A minibinder against a Rieske protein, mutant by mutant

A tyrosine in a loop, offering an aromatic ring, a hydroxyl and a stretch of polar backbone, was the landmark of this site. It belonged to our target, a Rieske (2Fe-2S) protein from Cytophagales, and the binder was a helical miniprotein of 64 residues. All the structures and effects on binding here came from computer prediction, with nothing measured in a laboratory.

The target sequence was: MEWIKIFDSEASAKATIPFTKARAVVVQGREICVAHTAAGLFAVDNVCPHLGDALSRGTTNYLNEIICPWHSYRFHLQTGEECRGRTQPLKRYALEIREDGVYVEMPAKAPA

The starting binder was: SAEELRIFDIFWAAIQEYFREIARARGIPERPIDEMIQGLSEDDRENFEELKRHYREIRARLLQ

Predicted structure:
Amino acid sequence: MEWIKIFDSEASAKATIPFTKARAVVVQGREICVAHTAAGLFAVDNVCPHLGDALSRGTTNYLNEIICPWHSYRFHLQTGEECRGRTQPLKRYALEIREDGVYVEMPAKAPA
Amino acid sequence: SAEELRIFDIFWAAIQEYFREIARARGIPERPIDEMIQGLSEDDRENFEELKRHYREIRARLLQ
Repeated sequence: MEWIKIFDSEASAKATIPFTKARAVVVQGREICVAHTAAGLFAVDNVCPHLGDALSRGTTNYLNEIICPWHSYRFHLQTGEECRGRTQPLKRYALEIREDGVYVEMPAKAPA
Repeated sequence: SAEELRIFDIFWAAIQEYFREIARARGIPERPIDEMIQGLSEDDRENFEELKRHYREIRARLLQ
């Protein structure tokens, strides 16, 4: 696992991703969704497990879920579980707020 | 607390706007949100009503 800086500060991250919203971020060629809820920032796969829609176009809610824009599937951002158990859980990525930025934990790439 | 209530009301406003956006994308005319959701799929209507129920329950607890 490897920590990658994706924002220069928590303030910059929250300015880019307003409360209730999410944004797509490309990290090492992978598109992830960073969502902003009352519980903070969460990183998940950007591909909805149902039919592959981009979760970054959805919205978050006060149940700490992200709502997929197609078919309105809801996923809990801490567990990845779909609210009715209809799909595989979302892949989740750990986030850390550090003094010098916001970091996401990604699978490490082998050095050449 | 008053800050918790403010945060919940912000999310509730965002949820309503999100469902308005879905309705607009499907060509439903601008009306009060409870009218607009009647033109959405059963899944969308059920989701909106479930979220509205949760919002009322949580808000009521915060007012205690």

A script chose the mutations, making each mutant from the best design so far. Mutated positions always belonged to the binder, which at the outset had no reliable placement on the target.

The phenylalanine 11 to glutamate mutant was predicted to bind the target about as well as the start. Glu11, on the binder's first helix, lay against the target's Phe19 and Tyr62, but these contacts brought no clear advantage, so the starting design stayed.

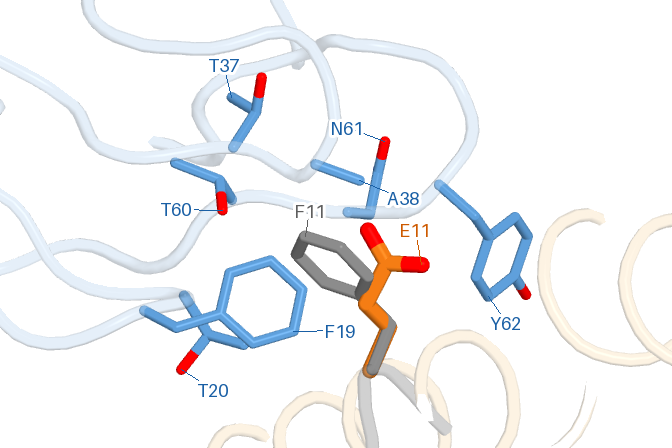
Phenylalanine 11 to glutamate, with the old side chain gray, the new one orange, and target residues including Phe19 and Tyr62 blue. Only one of the repeated predictions is pictured each time, with dashes for its possible hydrogen bonds; the text goes by what most predictions agree on, which may be fewer bonds.

With tyrosine 55 changed to alanine, modelled recognition of the target continued essentially unaltered. The binder had no dependable position with or without this ring on its third helix, leaving no contacts to compare. The mutation was set aside.

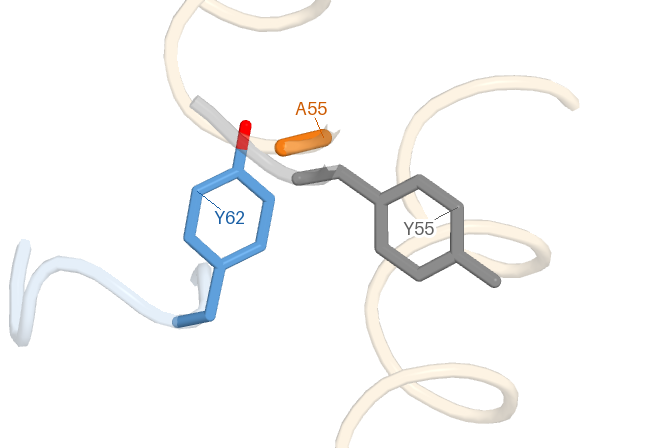
Tyrosine 55 to alanine, beside the target's Tyr62.

When tyrosine 18 was changed to glutamine, binding was expected to be better. The previously unplaced binder now set Gln18, on the first helix, against the target's Gly58, Thr59 and Ile67. It hydrogen-bonded to the backbone of Thr59 and Ile67 and to the Thr59 side chain. An amide can both donate and accept hydrogen bonds, which probably suited these strand residues better than a bulky ring did. Gln18 was carried forward.

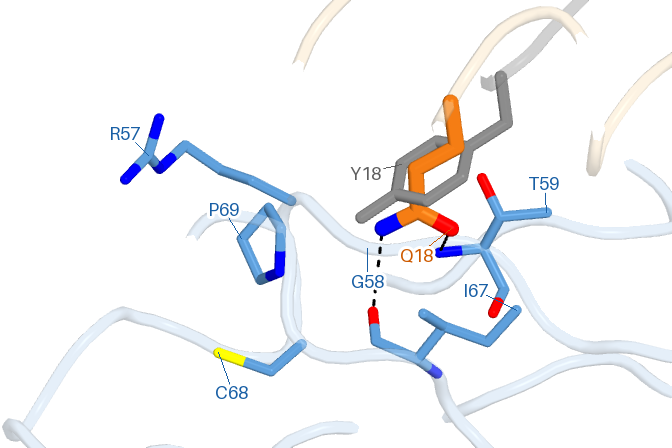
Tyrosine 18 to glutamine, with the target's Gly58, Thr59 and Ile67.

The mutant combining arginine 26 to valine with leucine 51 to tyrosine performed worse in the prediction than the best design so far. On the first helix, Arg26 had rested on the target's Trp70 and bonded to its backbone. On the third, Leu51 had touched the target's Arg74 while its own backbone bonded to Tyr62. The mutant could not be placed reliably, and either change might have been responsible.

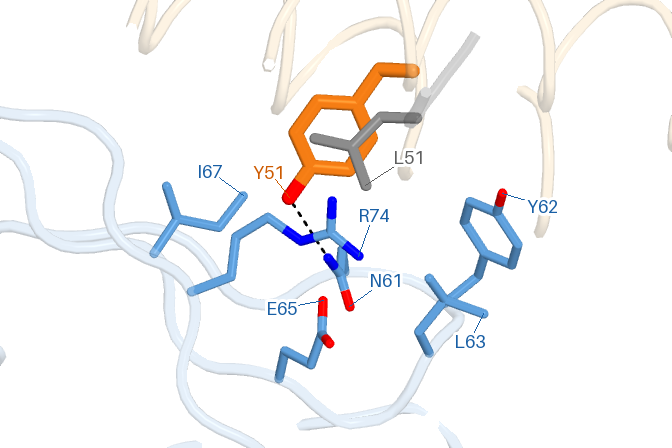
Leucine 51 to tyrosine, near the target's Tyr62, Ile67 and Arg74.

Grafting isoleucine 7 to methionine and leucine 51 to proline onto the best design so far loosened its predicted grip. Ile7 had met the target's Phe19, and Leu51 its Tyr62 and Arg74, but no trustworthy arrangement remained. Proline lacks the backbone hydrogen that a helix relies on and may have distorted the third helix, although the methionine could not be ruled out.

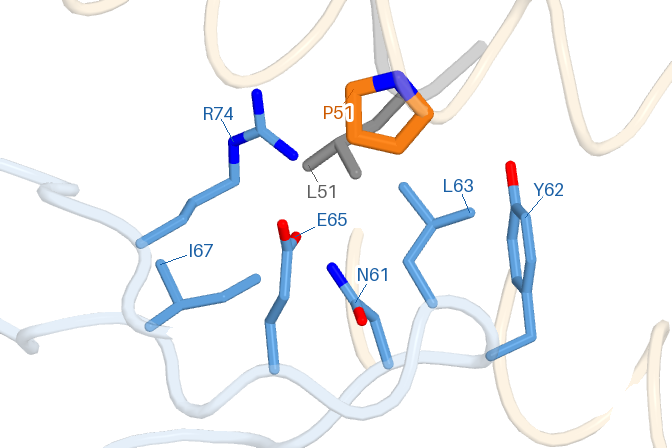
Leucine 51 to proline, near the target's Tyr62, Leu63 and Arg74.

The phenylalanine 11 to glutamate mutant, made this time with Gln18 present, was predicted to bind far better. Phe11 had spread across the target's Phe19, Thr20, Thr37, Ala38, Thr60, Asn61 and Tyr62. Glu11 kept only Phe19 and Tyr62 but added a hydrogen bond to the Tyr62 backbone, and the binder's Trp12 also came to touch that tyrosine. A well-placed polar bond seemed to be worth more than broad contact, perhaps only once Gln18 held the helix in position. Glu11 was kept.

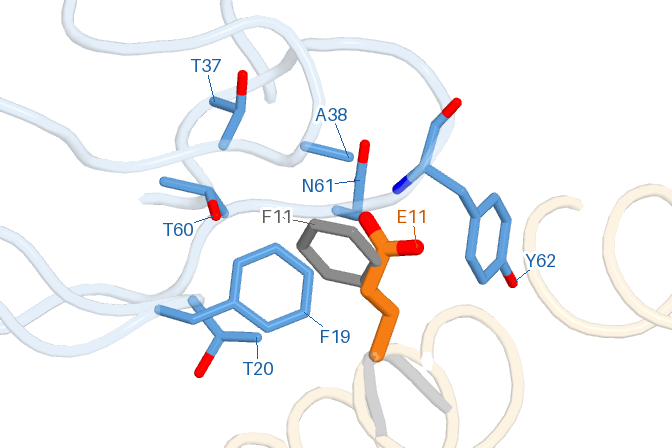
Phenylalanine 11 to glutamate, among the target's Phe19, Thr20, Asn61 and Tyr62.

With glutamate 11 changed to tryptophan, computed recognition deteriorated sharply. Trp11 covered much of the surface that phenylalanine had, but gave up the bond to the target's Tyr62 backbone. The binder's Asn47 also lost its hydrogen bond to the target's Arg74. Again, a large ring appeared a poor substitute for the carboxylate.

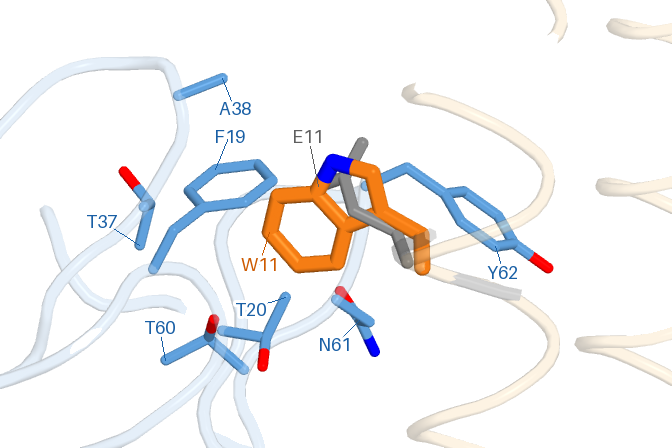
Glutamate 11 to tryptophan, among the target's Phe19, Thr20, Thr37 and Tyr62.

When leucine 51 was changed to valine, binding was expected to be far poorer. Where Leu51 had engaged the target's Tyr62 and Arg74, the mutant found no convincing fit at all. Valine is shorter, branches close to the backbone and is less comfortable in a helix, so being hydrophobic was apparently not enough here.

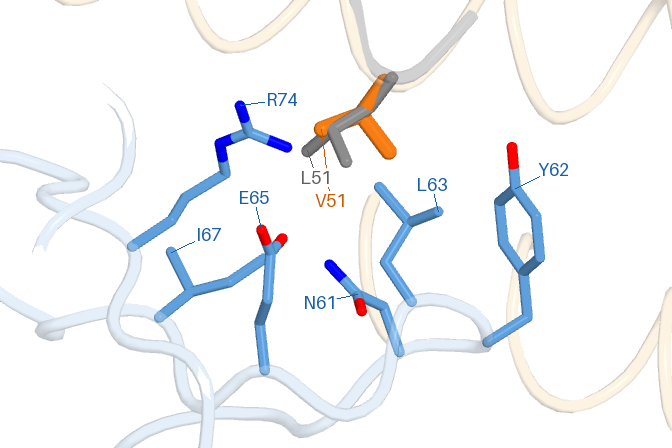
Leucine 51 to valine, near the target's Tyr62, Glu65 and Arg74.

The mutant pairing isoleucine 7 to threonine with histidine 54 to phenylalanine was modelled as performing worse than the best design so far. Thr7 still touched the target's Phe19, and Phe54 reached Tyr62 as well as the histidine's partner, Leu63. The binder's Gln18 and Tyr55 gained bonds to target backbone, but its Trp12 and Ile15 came away from Tyr62, and Ile15 from Asn61 too. Those losses may have outweighed the gains, though neither mutation was tested alone.

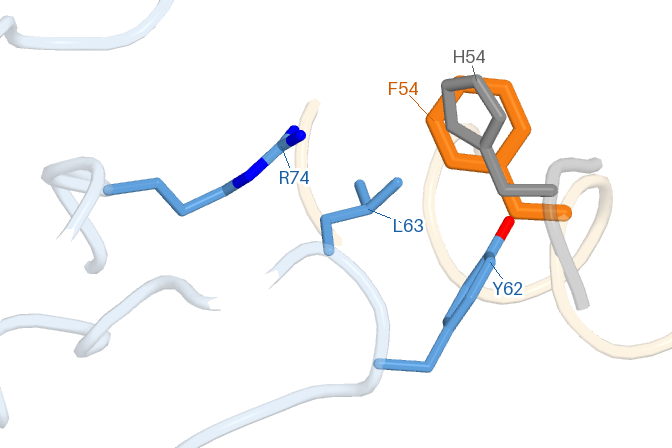
Histidine 54 to phenylalanine, with the target's Tyr62, Leu63 and Arg74.

Adding isoleucine 15 to leucine and arginine 26 to leucine greatly loosened the predicted grip. Ile15 had sat against the target's Asn61 and Tyr62, whereas Leu15 only grazed Thr59, Tyr62 and Ile67. Leu26 had no lasting contact to replace the arginine's hold on the target's Trp70, and a salt bridge from the binder's Glu46 to the target's Arg84 also disappeared. Both mutations plausibly contributed.

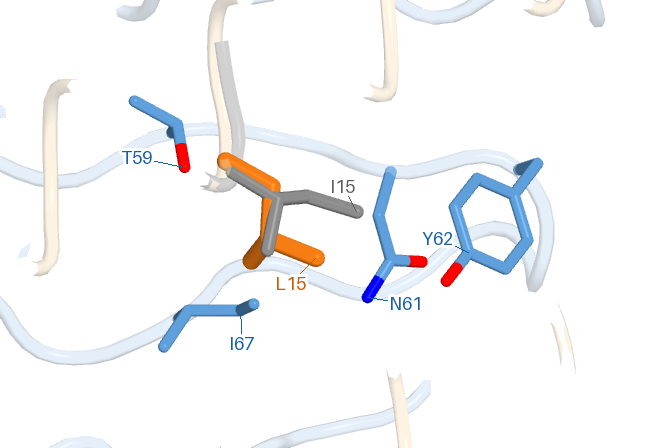
Isoleucine 15 to leucine, with the target's Thr59, Asn61, Tyr62 and Ile67.

The aspartate 44 to methionine mutant was predicted to bind far worse. Asp44, on the third helix, had hydrogen-bonded to the target's Ser72, while Met44 leaned on the neighbouring His71 instead. Contacts shifted along the first helix too, with Ile15 leaving the target's Tyr62 and Gln18 leaving its Gly58. This suggested that the short polar link helped to seat the whole binder.

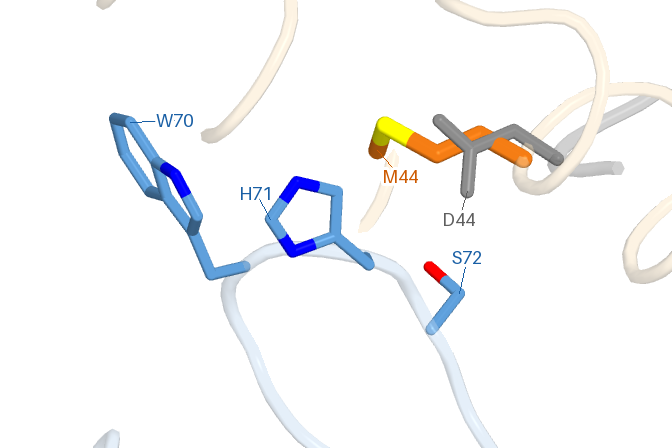
Aspartate 44 to methionine, beside the target's Trp70, His71 and Ser72.

With aspartate 44 changed to histidine, modelled recognition deteriorated severely. The binder no longer had a credible position on the target. Histidine can form hydrogen bonds, so polarity alone seemed insufficient, and the aspartate's small size or negative charge probably mattered beside the target's Ser72.

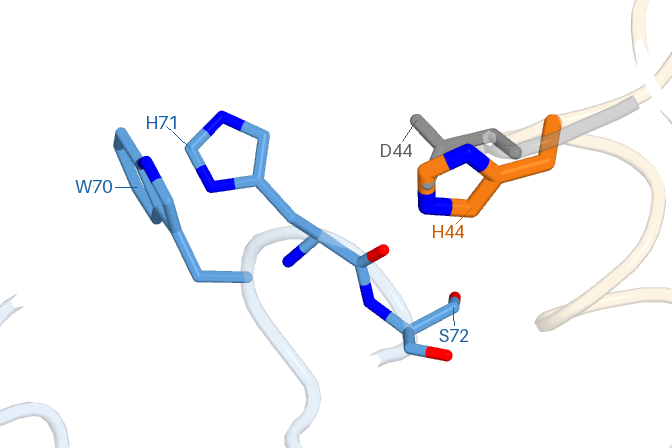
Aspartate 44 to histidine, beside the target's Trp70, His71 and Ser72.

When phenylalanine 8 to leucine and isoleucine 58 to arginine were made together, binding was expected to be better. Leu8 touched the target's Tyr62, as Phe8 had. Ile58 had only brushed Tyr62 and Leu63, but the longer Arg58 lay against Tyr62 and hydrogen-bonded to its backbone, while the binder's Trp12 lost contact there. The new bond was a plausible explanation, though the effects of the mutations could not be separated. Both were carried forward.

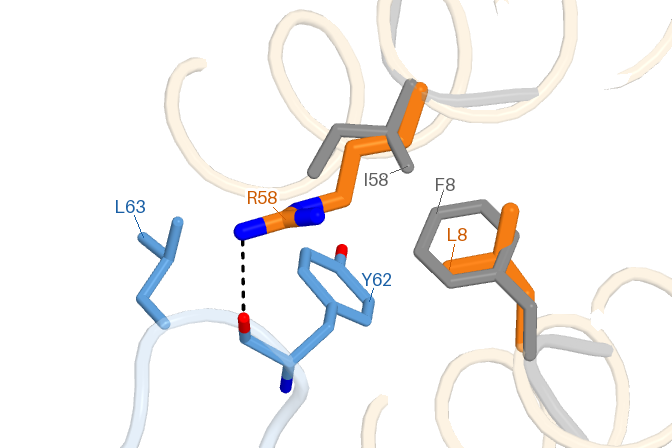
Isoleucine 58 to arginine and phenylalanine 8 to leucine, with the target's Tyr62 and Leu63.

The glutamate 11 to lysine mutant performed far worse in the prediction than the best design so far. No reliable complex emerged. Lysine reverses the charge and its side chain cannot accept a hydrogen bond, so it presumably could not replace the glutamate at the target's Tyr62 backbone.

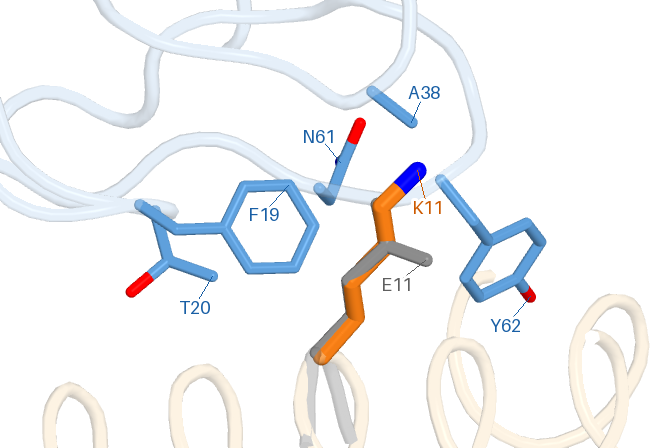
Glutamate 11 to lysine, near the target's Phe19, Asn61 and Tyr62.

Grafting glutamine 18 to methionine and glutamate 50 to lysine onto the best design so far loosened its computed grip drastically, leaving its placement uncertain. Methionine had no amide to reproduce the bonds from Gln18 to the target's Thr59 and Ile67. Lysine put a positive charge where Glu50 had formed salt bridges with the target's Arg74 and Arg84. Either loss might have been enough.

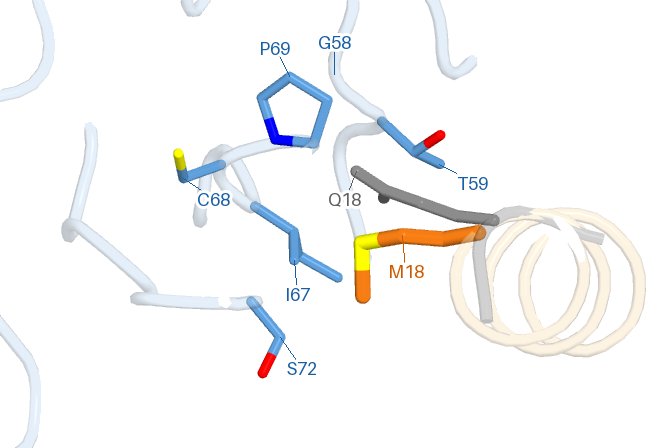
Glutamine 18 to methionine, overlaid on the earlier design's pose, with the target's Gly58, Thr59 and Ile67.

The mutant carrying leucine 8 to tyrosine and glutamate 11 to leucine was predicted to bind far worse. Tyr8 preserved the contact with the target's Tyr62. Leu11 touched Thr20 and Asn61 as well as Phe19 and Tyr62 but lacked the bond to the Tyr62 backbone, and the binder's Arg58 let go of that residue entirely. This fitted the earlier preference for glutamate, although Tyr8 may have shared the blame.

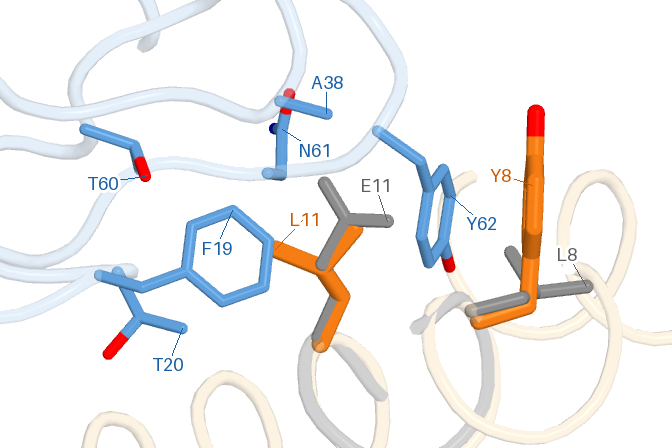
Glutamate 11 to leucine and leucine 8 to tyrosine, with the target's Phe19, Thr20, Asn61 and Tyr62.

With asparagine 47 changed to tyrosine and tyrosine 55 to glutamine, predicted recognition deteriorated. Asn47 had hydrogen-bonded to the target's Ser72, Arg74 and Arg84. Tyr47 lay across those residues, Tyr73 and Cys83, but bonded only to Glu82. Gln55 still touched the target's Tyr62, while the binder's Glu11 lost its bond there. Trading a polar network for bulk may have been costly, but neither mutation was isolated.

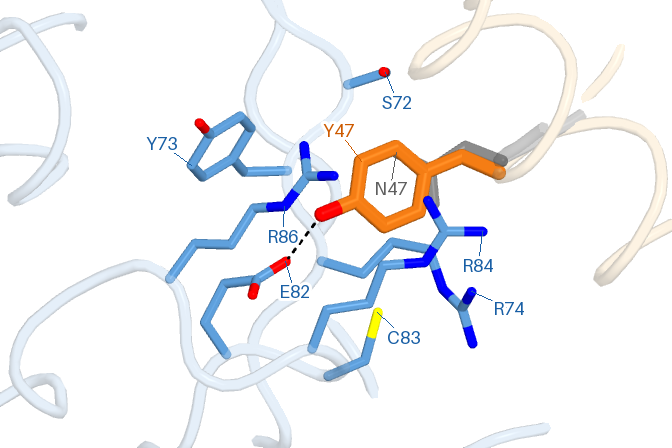
Asparagine 47 to tyrosine, among the target's Ser72, Arg74, Glu82 and Arg84.

The best design overall therefore carried tyrosine 18 to glutamine, phenylalanine 11 to glutamate, phenylalanine 8 to leucine and isoleucine 58 to arginine. It had a confidently modelled interface and was predicted to bind far better than the start.

Its sequence was: SAEELRILDIEWAAIQEQFREIARARGIPERPIDEMIQGLSEDDRENFEELKRHYRERRARLLQ

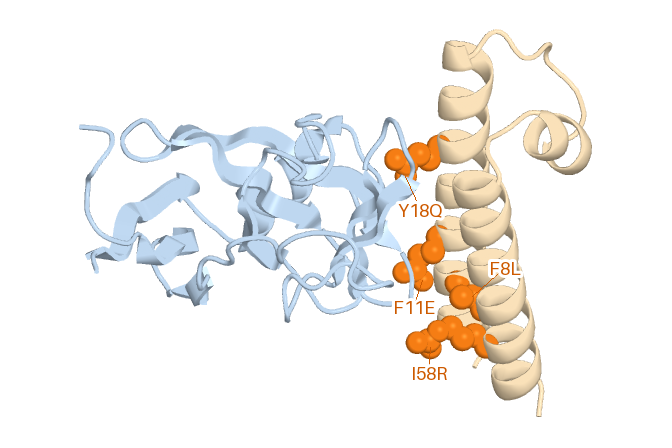
The final complex, with the target pale blue, the binder pale orange and side chains that differ from the start as orange spheres.

So what did this target want? On the binder's first helix, the predictions favored polar side chains that reached target backbone: glutamine at 18 for Thr59 and Ile67 and, with that in place, glutamate at 11 for Tyr62. The favored design also set Ile7 against the target's Phe19, Leu8 and Ile15 against Tyr62, and Arg26 against Trp70, although these positions were only mutated in pairs.

On the third helix, the predictions favored aspartate at 44 for the target's Ser72 and leucine at 51 beside its Arg74. Paired mutations gave more tentative support to a small amide at 47 and an acid at 50, facing the target's Arg74 and Arg84, and to arginine at 58 for the Tyr62 backbone.

The predictions argued against aromatic or positive side chains at 11, methionine or histidine at 44, and valine at 51, with tyrosine and proline there also suspect. Throughout, they tended to favor keeping a specific hydrogen bond over covering more of the target's surface.